# Reshaping an antibody's interface with a DRTGG domain protein

The starting design is an antibody Fv set against the helices and adjoining loops of a DRTGG domain-containing protein from a Spirochaetaceae bacterium. All structures and binding changes here are computed predictions, not experimental observations.

Target: MTVEEIVKIVNGSIVTSTDISHNHAVSYGFASDLMSDVLTVTADQVLLITGLSNAQTVRTAMMSDIHVVLFGRNKKVTAEMRSLAEQNEIVLLSTAYSVFRAAGELYRAGLKPIF

Starting design: VH: DVQLQESGPSLVKPSQTLSLTCSVTGDSVSKHLWSWIRKFPGNRLEYMGYVSRSGVQGYNPSLKSRISITRDTSKNQYYLDLNSVTTEDTATYYCANLVRGYWGQGTLVTVSA VL: DIVLTQSPATLSVTPGNSVSLSCRASQSIFDLLHWYQQKSHESPRLLIKAASIQASGIPSRFSGSGSGTDFTLSINSVETEDFGMYFCQQLFQLPLTFGGGTKLEIK

The predicted pose of the binder on its target:
């Protein structure tokens, strides 16, 4: 599933200027607001779906090698978050959908679960 | 199975550059964030820095002017350069992926005239 | 920097008894804390990730608990192979930092 497909499915937007490549395609989805759960994810090609919009989330994604993060409920993405994400080729996405709706729409569209 | 192995000199003279290599097998250097850690005499561990999945570096501020971490994805290796060493840089140096818990065996580097 | 304070510095125990090791953070790190074991002449071994999750292949006698600033590593029925150093490590912010360690030794 490409970043463009994700954005269409969740009626979202890309909030970083990182080039979108095949390295940003995802096969799995993981929805959590607990960054300790994110640290347990070792699968490749994981989309993180979260309501926790802060620099810590971007740092945790970077450490766990997650390259696409979707923020629910139009949470604000700060300049610090965008800068850190862009420096590390992480794409940040935003949607008005709740985490549950975004996860549900993506799951129905074929995004696979981790657990 | 993922294996990390440090290589480089065991003795470095003061004011010189300490250069170490981490060779990774069973996983790709290009896919993950990789770190360097050192353990001083007396069992104190210090995080030195990382090279990210995208090739961006982040360094401990205590080392920022002296440290360089680079990688070569074609050789599946990443590197530590520590400039202007003193005897206080004597330590066992580890390469690691801290999130996944992979550590090299460590290499003792002694800085001595 | 986030300071991790481990106590006690040394813990003497008779094999078969249970122990608890403490790690305290200078600010909340939520549960973003790992525990490591390091035996003499070995590399660190990940025991517990994210405060409470056993790493793969780790014996069930090792468990972790806590969140925020106060964390505990528990070892039920210590075995002779468990003697060595134990470190906590935070993954909340850069630079990542380690505790000063607890030495577990035979009584």
């Amino acid at each position: 599933m490409t970043v463009e497909e994700i954005v269409k499915i969740v009626n979202g937007s890309i909030v970083t200027s990182t080039d979108i490549s095949h390295n940003h395609a995802v096969s799995y989805g993981f929805a959590s607001d607990l960054m300790s759960d994110v640290l347990t994810v070792t699968a490749d090609q994981v989309l993180l779906i979260t309501g926790l919009s802060n620099a810590q989330t971007v740092r945790t994604a970077m450490m766990s090698d997650i390259h696409v993060v979707l923020f629910g409920r139009n949470k604000k993405v700060t300049a610090e978050m965008r800068s850190l994400a862009e420096q590390n080729e992480i794409v940040l996405l935003s949607t008005a959908y709740s985490v549950f709706r975004a996860a549900g729409e993506l799951y129905r569209a074929g995004l696979k679960p981790i657990f | 199975d993922v294996q990390l192995q440090e290589s480089g000199p065991s003795l470095v003279k003061p004011s010189q550059t300490l250069s170490l290599t981490c060779s990774v097998t069973g996983d790709s250097v290009s896919k993950h964030l990789w770190s360097w850690i050192r353990k001083f005499p007396g069992n104190r561990l210090e995080y030195m820095g990382y090279v990210s999945r995208s090739g961006v570096q982040g360094y401990n501020p205590s080392l920022k002017s002296r440290i360089s971490i680079t990688r070569d994805t074609s050789k599946n290796q990443y590197y530590l350069d520590l400039n202007s060493v003193t005897t206080e840089d004597t330590a066992t140096y580890y390469c690691a992926n801290l999130v996944r818990g992979y550590w090299g065996q460590g290499t003792l580097v002694t800085v001595s005239a | 920097d986030i300071v991790l304070t481990q106590s006690p510095a040394t813990l003497s125990v008779t094999p078969g008894n249970s122990v608890s090791l403490s790690c305290r953070a200078s600010q909340s790190i939520f549960d973003l804390l790992h525990w490591y074991q390091q035996k003499s002449h070995e590399s660190p071994r990940l025991l517990i990730k994210a405060a409470s999750i056993q790493a793969s292949g780790i014996p069930s006698r090792f468990s972790g608990s806590g969140s925020g600033t106060d964390f505990t590593l528990s070892i039920n029925s210590v075995e002779t192979e468990d003697f060595g150093m134990y470190f906590c490590q935070q993954l909340f912010q850069l630079p990542l930092t380690f505790g000063g360690g607890t030495k577990l030794e035979i009584k």

Antibody residues are marked HC (heavy chain) or LC (light chain) and numbered sequentially along each chain; unmarked residues belong to the target. HC K31 and HC R100 form salt bridges with D44 and D65, respectively. HC L33, HC V99 and LC L32 cover a hydrophobic surface including M35, L39, M62 and M63, while CDR-H2 meets Q87, N88 and E89. Each candidate is built from and compared with the template, the best design so far.

## The acidic loops and their neighbours

With HC L33→R + HC V99→R + HC R100→Q, predicted binding is far worse than the template's. No reliable pose emerges. The changes put charges where hydrophobic side chains met L39, M62 and M63 and remove the bridge to D65, any of which could be costly.

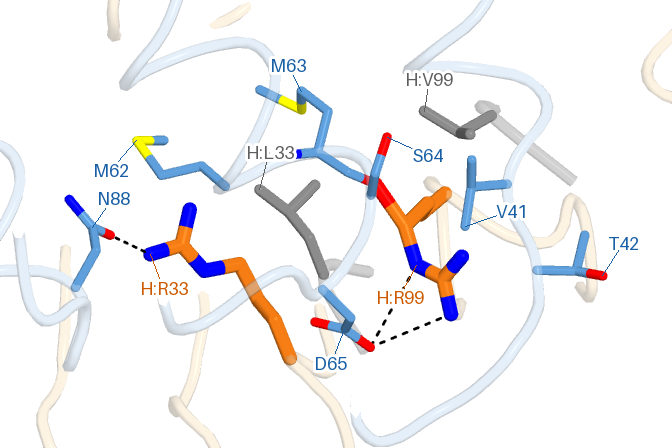
HC V99→R and HC L33→R near M62, M63 and D65, with old side chains gray, new ones orange and target residues blue. The close-ups each come from a single predicted structure, whose polar contacts are dashed; a bond that most other predictions lack is treated as absent in the text.

Carrying HC K31→H + HC R100→S, the modelled complex appears far less stable than the template. This candidate cannot be placed with confidence either. It gives up the positive partners of D44 and D65, suggesting that charge pairing helps position the antibody.

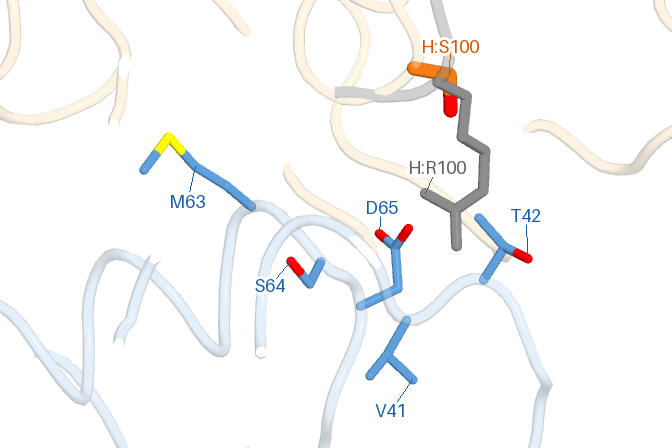
HC R100→S, laid onto the template's pose, near T42 and D65.

HC S54→Y leaves predicted binding essentially where it was. Serine hydrogen-bonds to the Q87 backbone and rests against N88 and E89; tyrosine bonds to the N23 backbone and lies against H24, H67 and E89. Other hydrogen bonds appear nearby, but the exchange seems to balance out, and serine stays.

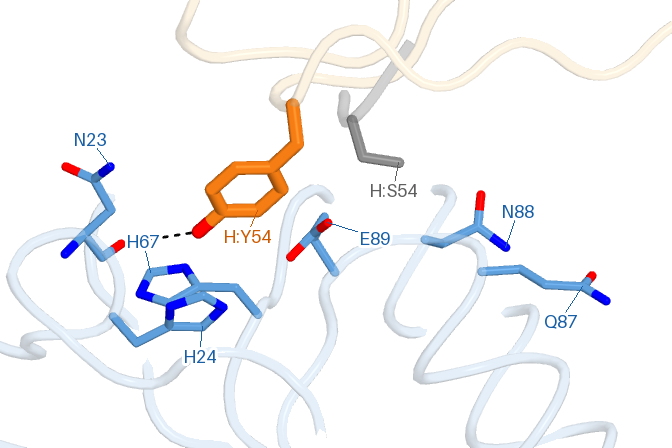
HC S54→Y among N23, H24, H67, Q87 and E89.

HC R100→Q + LC F92→K + LC L94→K sends predicted binding down. In a different pose, glutamine only grazes D65, and neither lysine finds a lasting partner. Losing the D65 bridge and the packing of LC F92 against Q56 may both contribute.

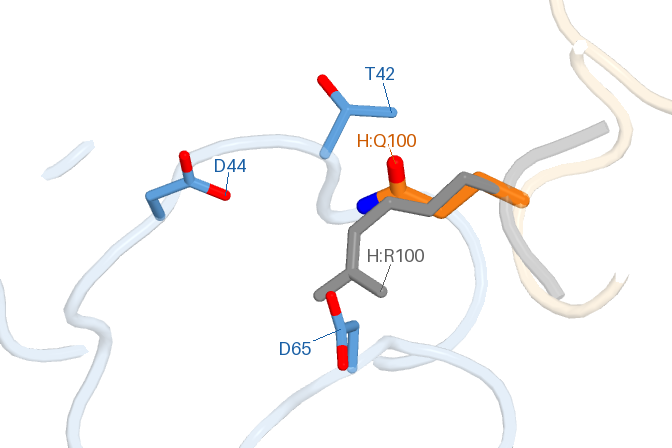
HC R100→Q near T42, D44 and D65, with the template laid onto the new pose.

The HC H32→R candidate's affinity is estimated to be higher than the template's. Histidine hydrogen-bonds to D65; arginine still lies against D65 but forms a salt bridge with D44, which HC K31 relinquishes. A long, positive side chain here seems well placed between these acids. This candidate becomes the template.

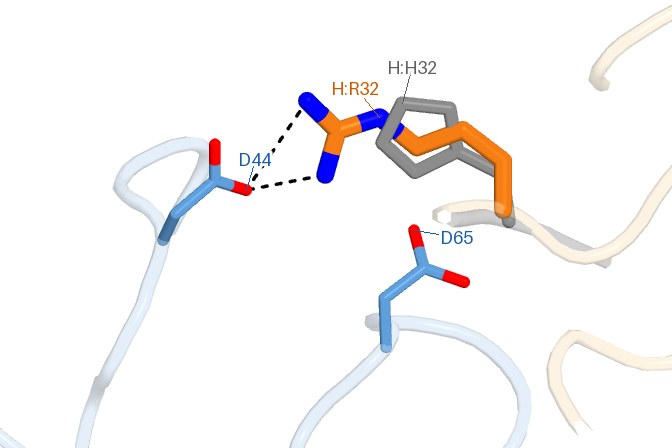
HC H32→R beside D44 and D65.

## The helical face and its polar borders

LC L32→K + LC L96→V is predicted to make the antibody a far weaker binder. LC L32 sits against M35, S36, L39 and Q56, while LC L96 just brushes M63. The candidate has no dependable pose, but burying lysine's charge against this partly hydrophobic patch is a plausible penalty.

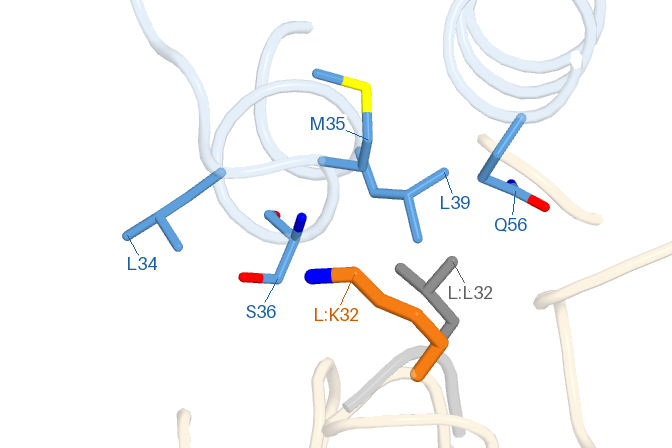
LC L32→K, laid onto the template's pose, near M35, S36 and L39.

After HC K31→R + HC R100→Q, computed binding is much worse than the template's. HC position 31 stays marginal with either residue. Glutamine loses arginine's bridge to D65 and hydrogen bond to the T42 backbone, and HC R32 lets go of D44. A neutral amide appears to be a poor substitute here, although it is not tested alone.

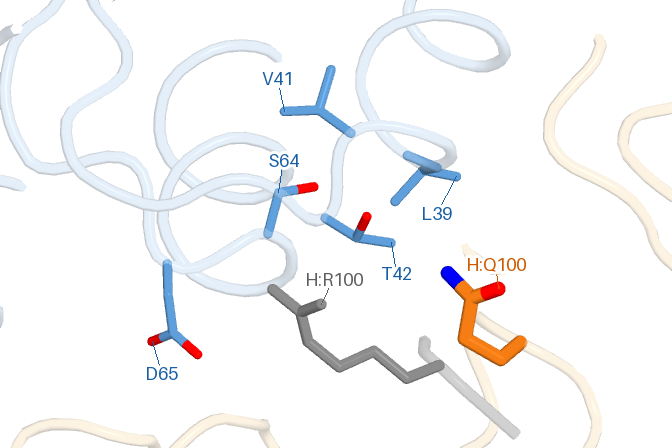
HC R100→Q near L39, T42 and D65.

With HC R32→Y + LC D31→Q, the complex is predicted to be less stable. Tyrosine still rests on D65 but cannot form the D44 salt bridge, and glutamine drops the hydrogen bond to S36. The result fits a role for positive charge at HC position 32.

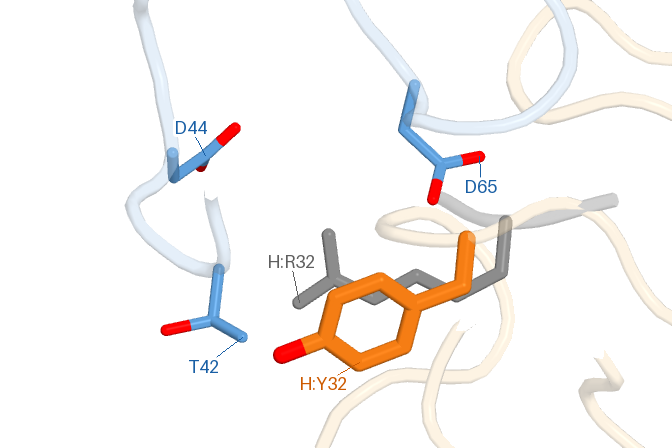
HC R32→Y beside T42, D44 and D65.

LC L91→A pushes predicted binding sharply downward. Leucine only skims L39, Q56 and M63, and alanine still skims L39 and M63, so direct contacts do not explain so large a drop. HC R53 also loses a hydrogen bond to H67; perhaps leucine supports the fit indirectly.

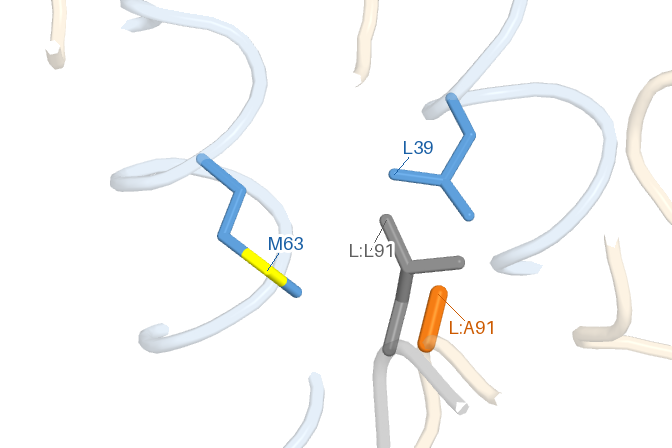
LC L91→A near L39 and M63.

For HC S54→T + LC D31→N, computed binding is down against the template. Threonine keeps the packing against E89 but not N88, and asparagine preserves the S36 hydrogen bond. HC R32 and HC R53 even gain polar interactions, so the contacts offer no clear explanation.

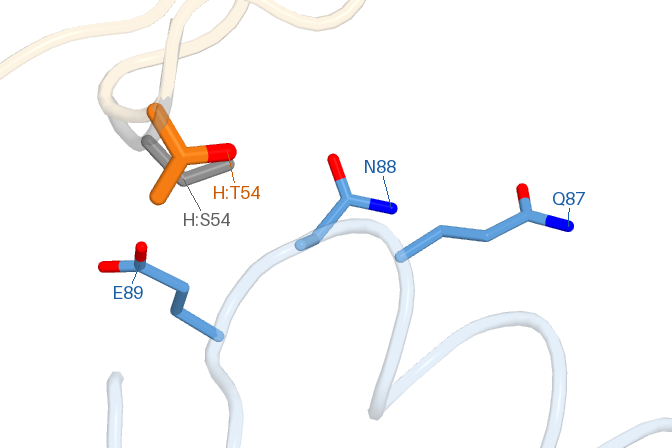
HC S54→T beside Q87, N88 and E89.

The estimated affinity with HC V99→L is lower than the template's. Valine fits against L39 and M63, whereas leucine meets L39 and S64. Both are hydrophobic, so shape probably matters: the longer side chain trades a methionine for a polar neighbour.

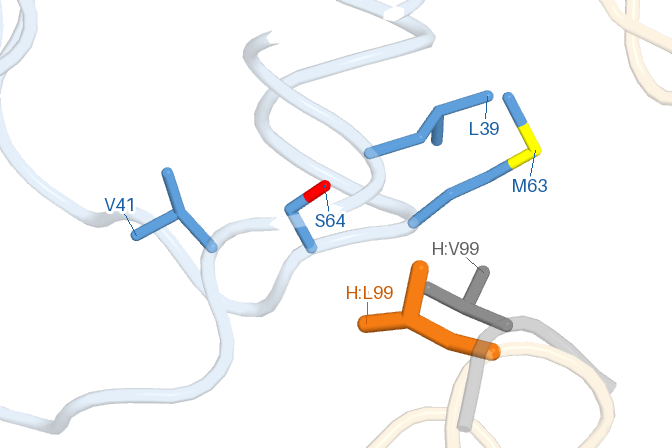
HC V99→L among L39, M63 and S64.

## Around the helix from Q56 to S64

LC F92→Y makes the antibody neither stronger nor weaker in predicted binding. Either ring lies against Q56. Backbone hydrogen bonds to Q56 and R59 disappear without evident cost, the added hydroxyl finds no target partner, and the template keeps phenylalanine.

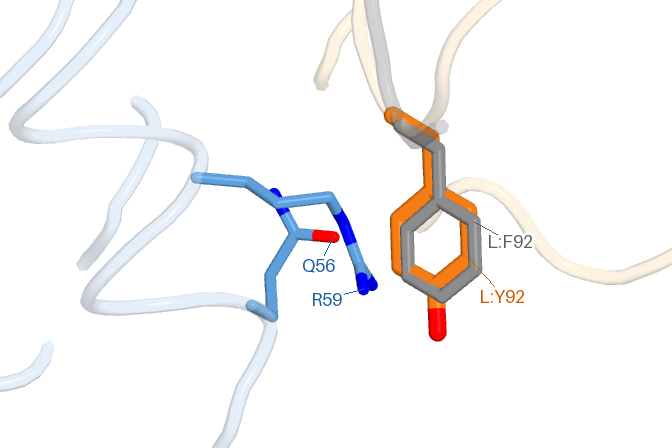
LC F92→Y beside Q56 and R59.

Binding after HC K31→L + HC L33→P + LC D31→S is predicted to be worse than the template's. The pose shifts, HC position 33 loses its M62 packing and backbone hydrogen bond to D65, and LC position 31 releases S36. Proline restricts the backbone and lacks an amide hydrogen, making it a reasonable but unproven suspect.

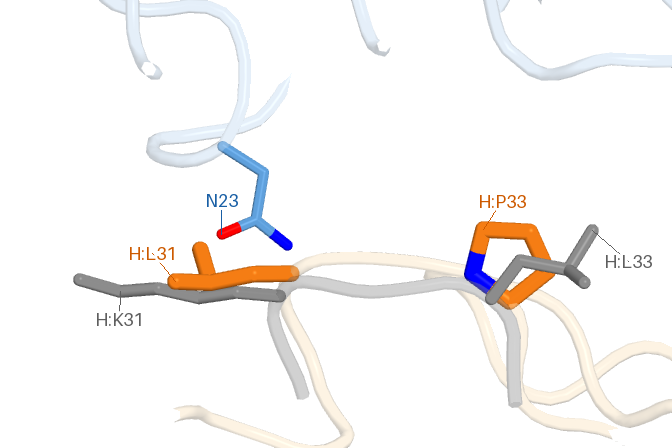
HC L33→P and HC K31→L with target N23, the template laid onto the new pose.

Carrying LC D31→G + LC L94→F, the modelled complex appears more stable than the template. Where leucine scarcely reaches M62, phenylalanine presses against M62 and M63, and HC Y50 also settles against M62. Aromatic rings pair well with methionine, which may outweigh the S36 hydrogen bond that glycine gives up. Both changes enter the template.

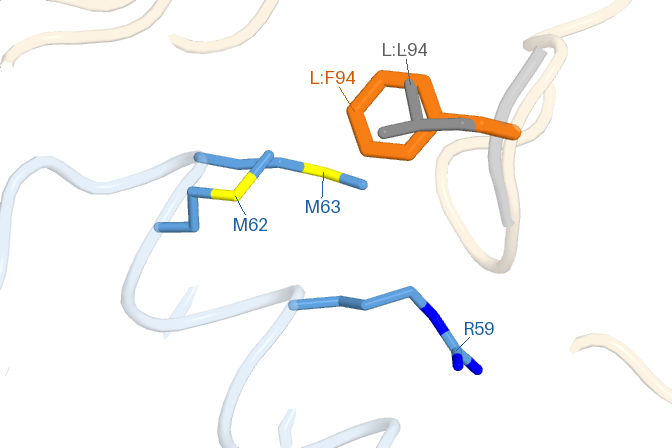
LC L94→F near R59, M62 and M63.

HC S54→A + HC V56→T + LC L32→M moves predicted binding upward. Alanine loses the Q87 backbone bond but stays against N88 and E89. Threonine adds a hydrogen bond to N88, which valine only brushed. Flexible methionine keeps M35, S36 and L39 and reaches T60 in place of Q56. The gain cannot be assigned to one change, and all three carry forward.

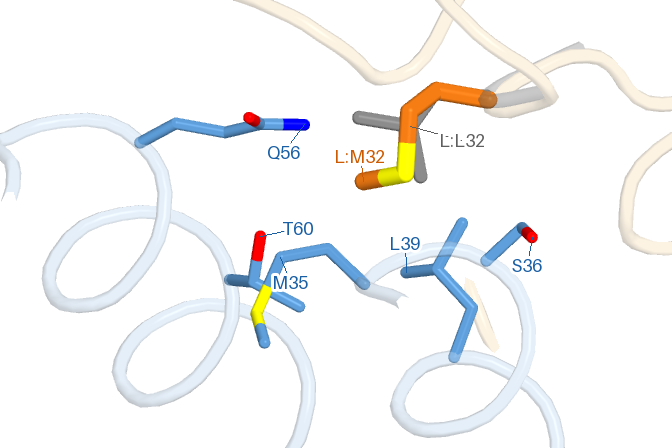
LC L32→M among M35, S36, L39, Q56 and T60.

With LC F92→T, computed binding is flat against the template. The backbone hydrogen bond to R59 survives, and LC F30 takes over the packing against Q56, possibly compensating for the missing ring. The template is unchanged.

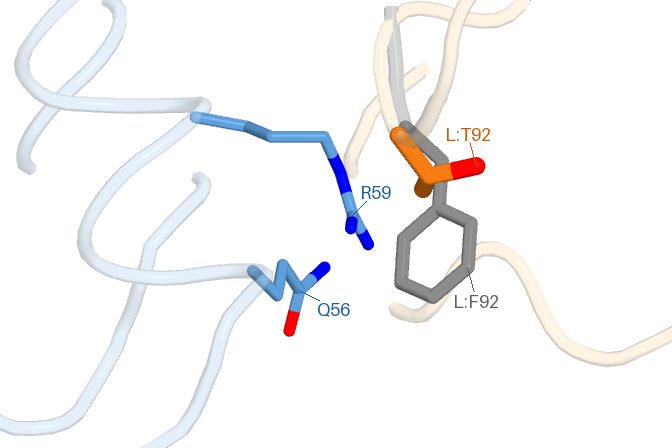
LC F92→T beside Q56 and R59.

## Across the methionine-rich surface

Affinity with HC R32→N + LC M32→Y + LC F92→N is estimated to be far lower than the template's. The antibody adopts another pose. HC position 32 loses its bridges to D44 and D65, the tyrosine meets D33 and L34 instead of methionine's patch, and LC N92 only grazes M35 and Q56. The damage may well be shared.

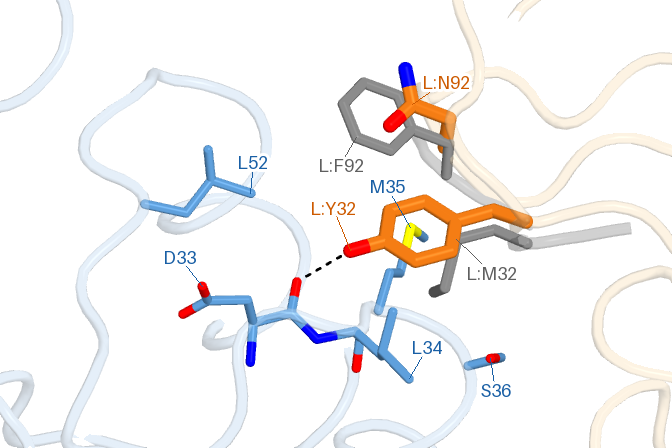
LC M32→Y and LC F92→N near D33, L34 and M35, with the template laid onto the new pose.

HC L33→F is expected to leave the antibody about as strong a binder as the template. Phenylalanine keeps the M62 packing and D65 backbone bond and adds M63. However, LC L91 loses M63 as other light-chain contacts form, so packing seems merely redistributed. Leucine stays.

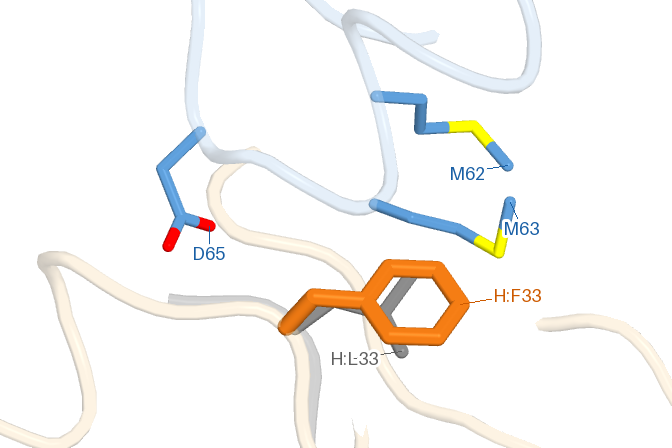
HC L33→F beside M62, M63 and D65.

## The whole interface

The best design carries HC H32→R + HC S54→A + HC V56→T + LC D31→G + LC L32→M + LC L94→F. Its interface is confidently modelled, and its predicted binding is far better than the starting design's.

Final design: VH: DVQLQESGPSLVKPSQTLSLTCSVTGDSVSKRLWSWIRKFPGNRLEYMGYVSRAGTQGYNPSLKSRISITRDTSKNQYYLDLNSVTTEDTATYYCANLVRGYWGQGTLVTVSA VL: DIVLTQSPATLSVTPGNSVSLSCRASQSIFGMLHWYQQKSHESPRLLIKAASIQASGIPSRFSGSGSGTDFTLSINSVETEDFGMYFCQQLFQFPLTFGGGTKLEIK

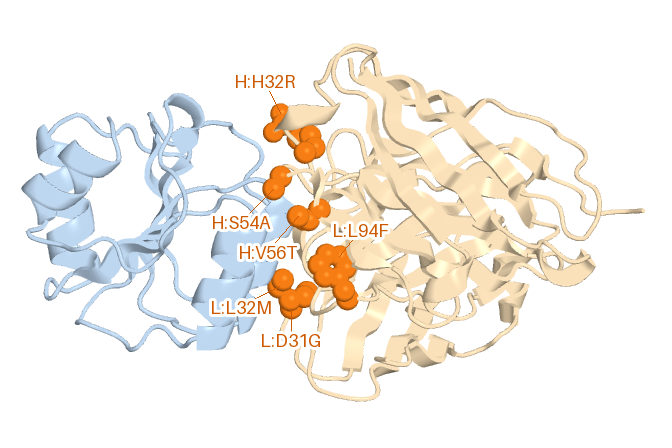
The final complex, with the target pale blue, the antibody pale orange and side chains that differ from the start as orange spheres.

The predictions favor positive charge at the acidic loops: arginine at HC 32 for D44 and D65, and arginine at HC 100 for D65 and the T42 backbone. Every candidate replacing either arginine fares worse, though always alongside other changes.

Over the helices, they favor well-fitted hydrophobic side chains: valine at HC 99, leucine at LC 91, and leucine or phenylalanine at HC 33. Methionine at LC 32, phenylalanine at LC 94 and a hydrogen-bonding threonine at HC 56 facing N88 are supported as parts of combinations. There is more freedom at LC 92, which accepts tyrosine or threonine, and at HC 54, while the bond from LC 31 to S36 appears dispensable.

The predictions argue against placing charges on the hydrophobic surface, neutralizing the arginines, putting proline at HC 33, shrinking LC L91 or lengthening HC V99.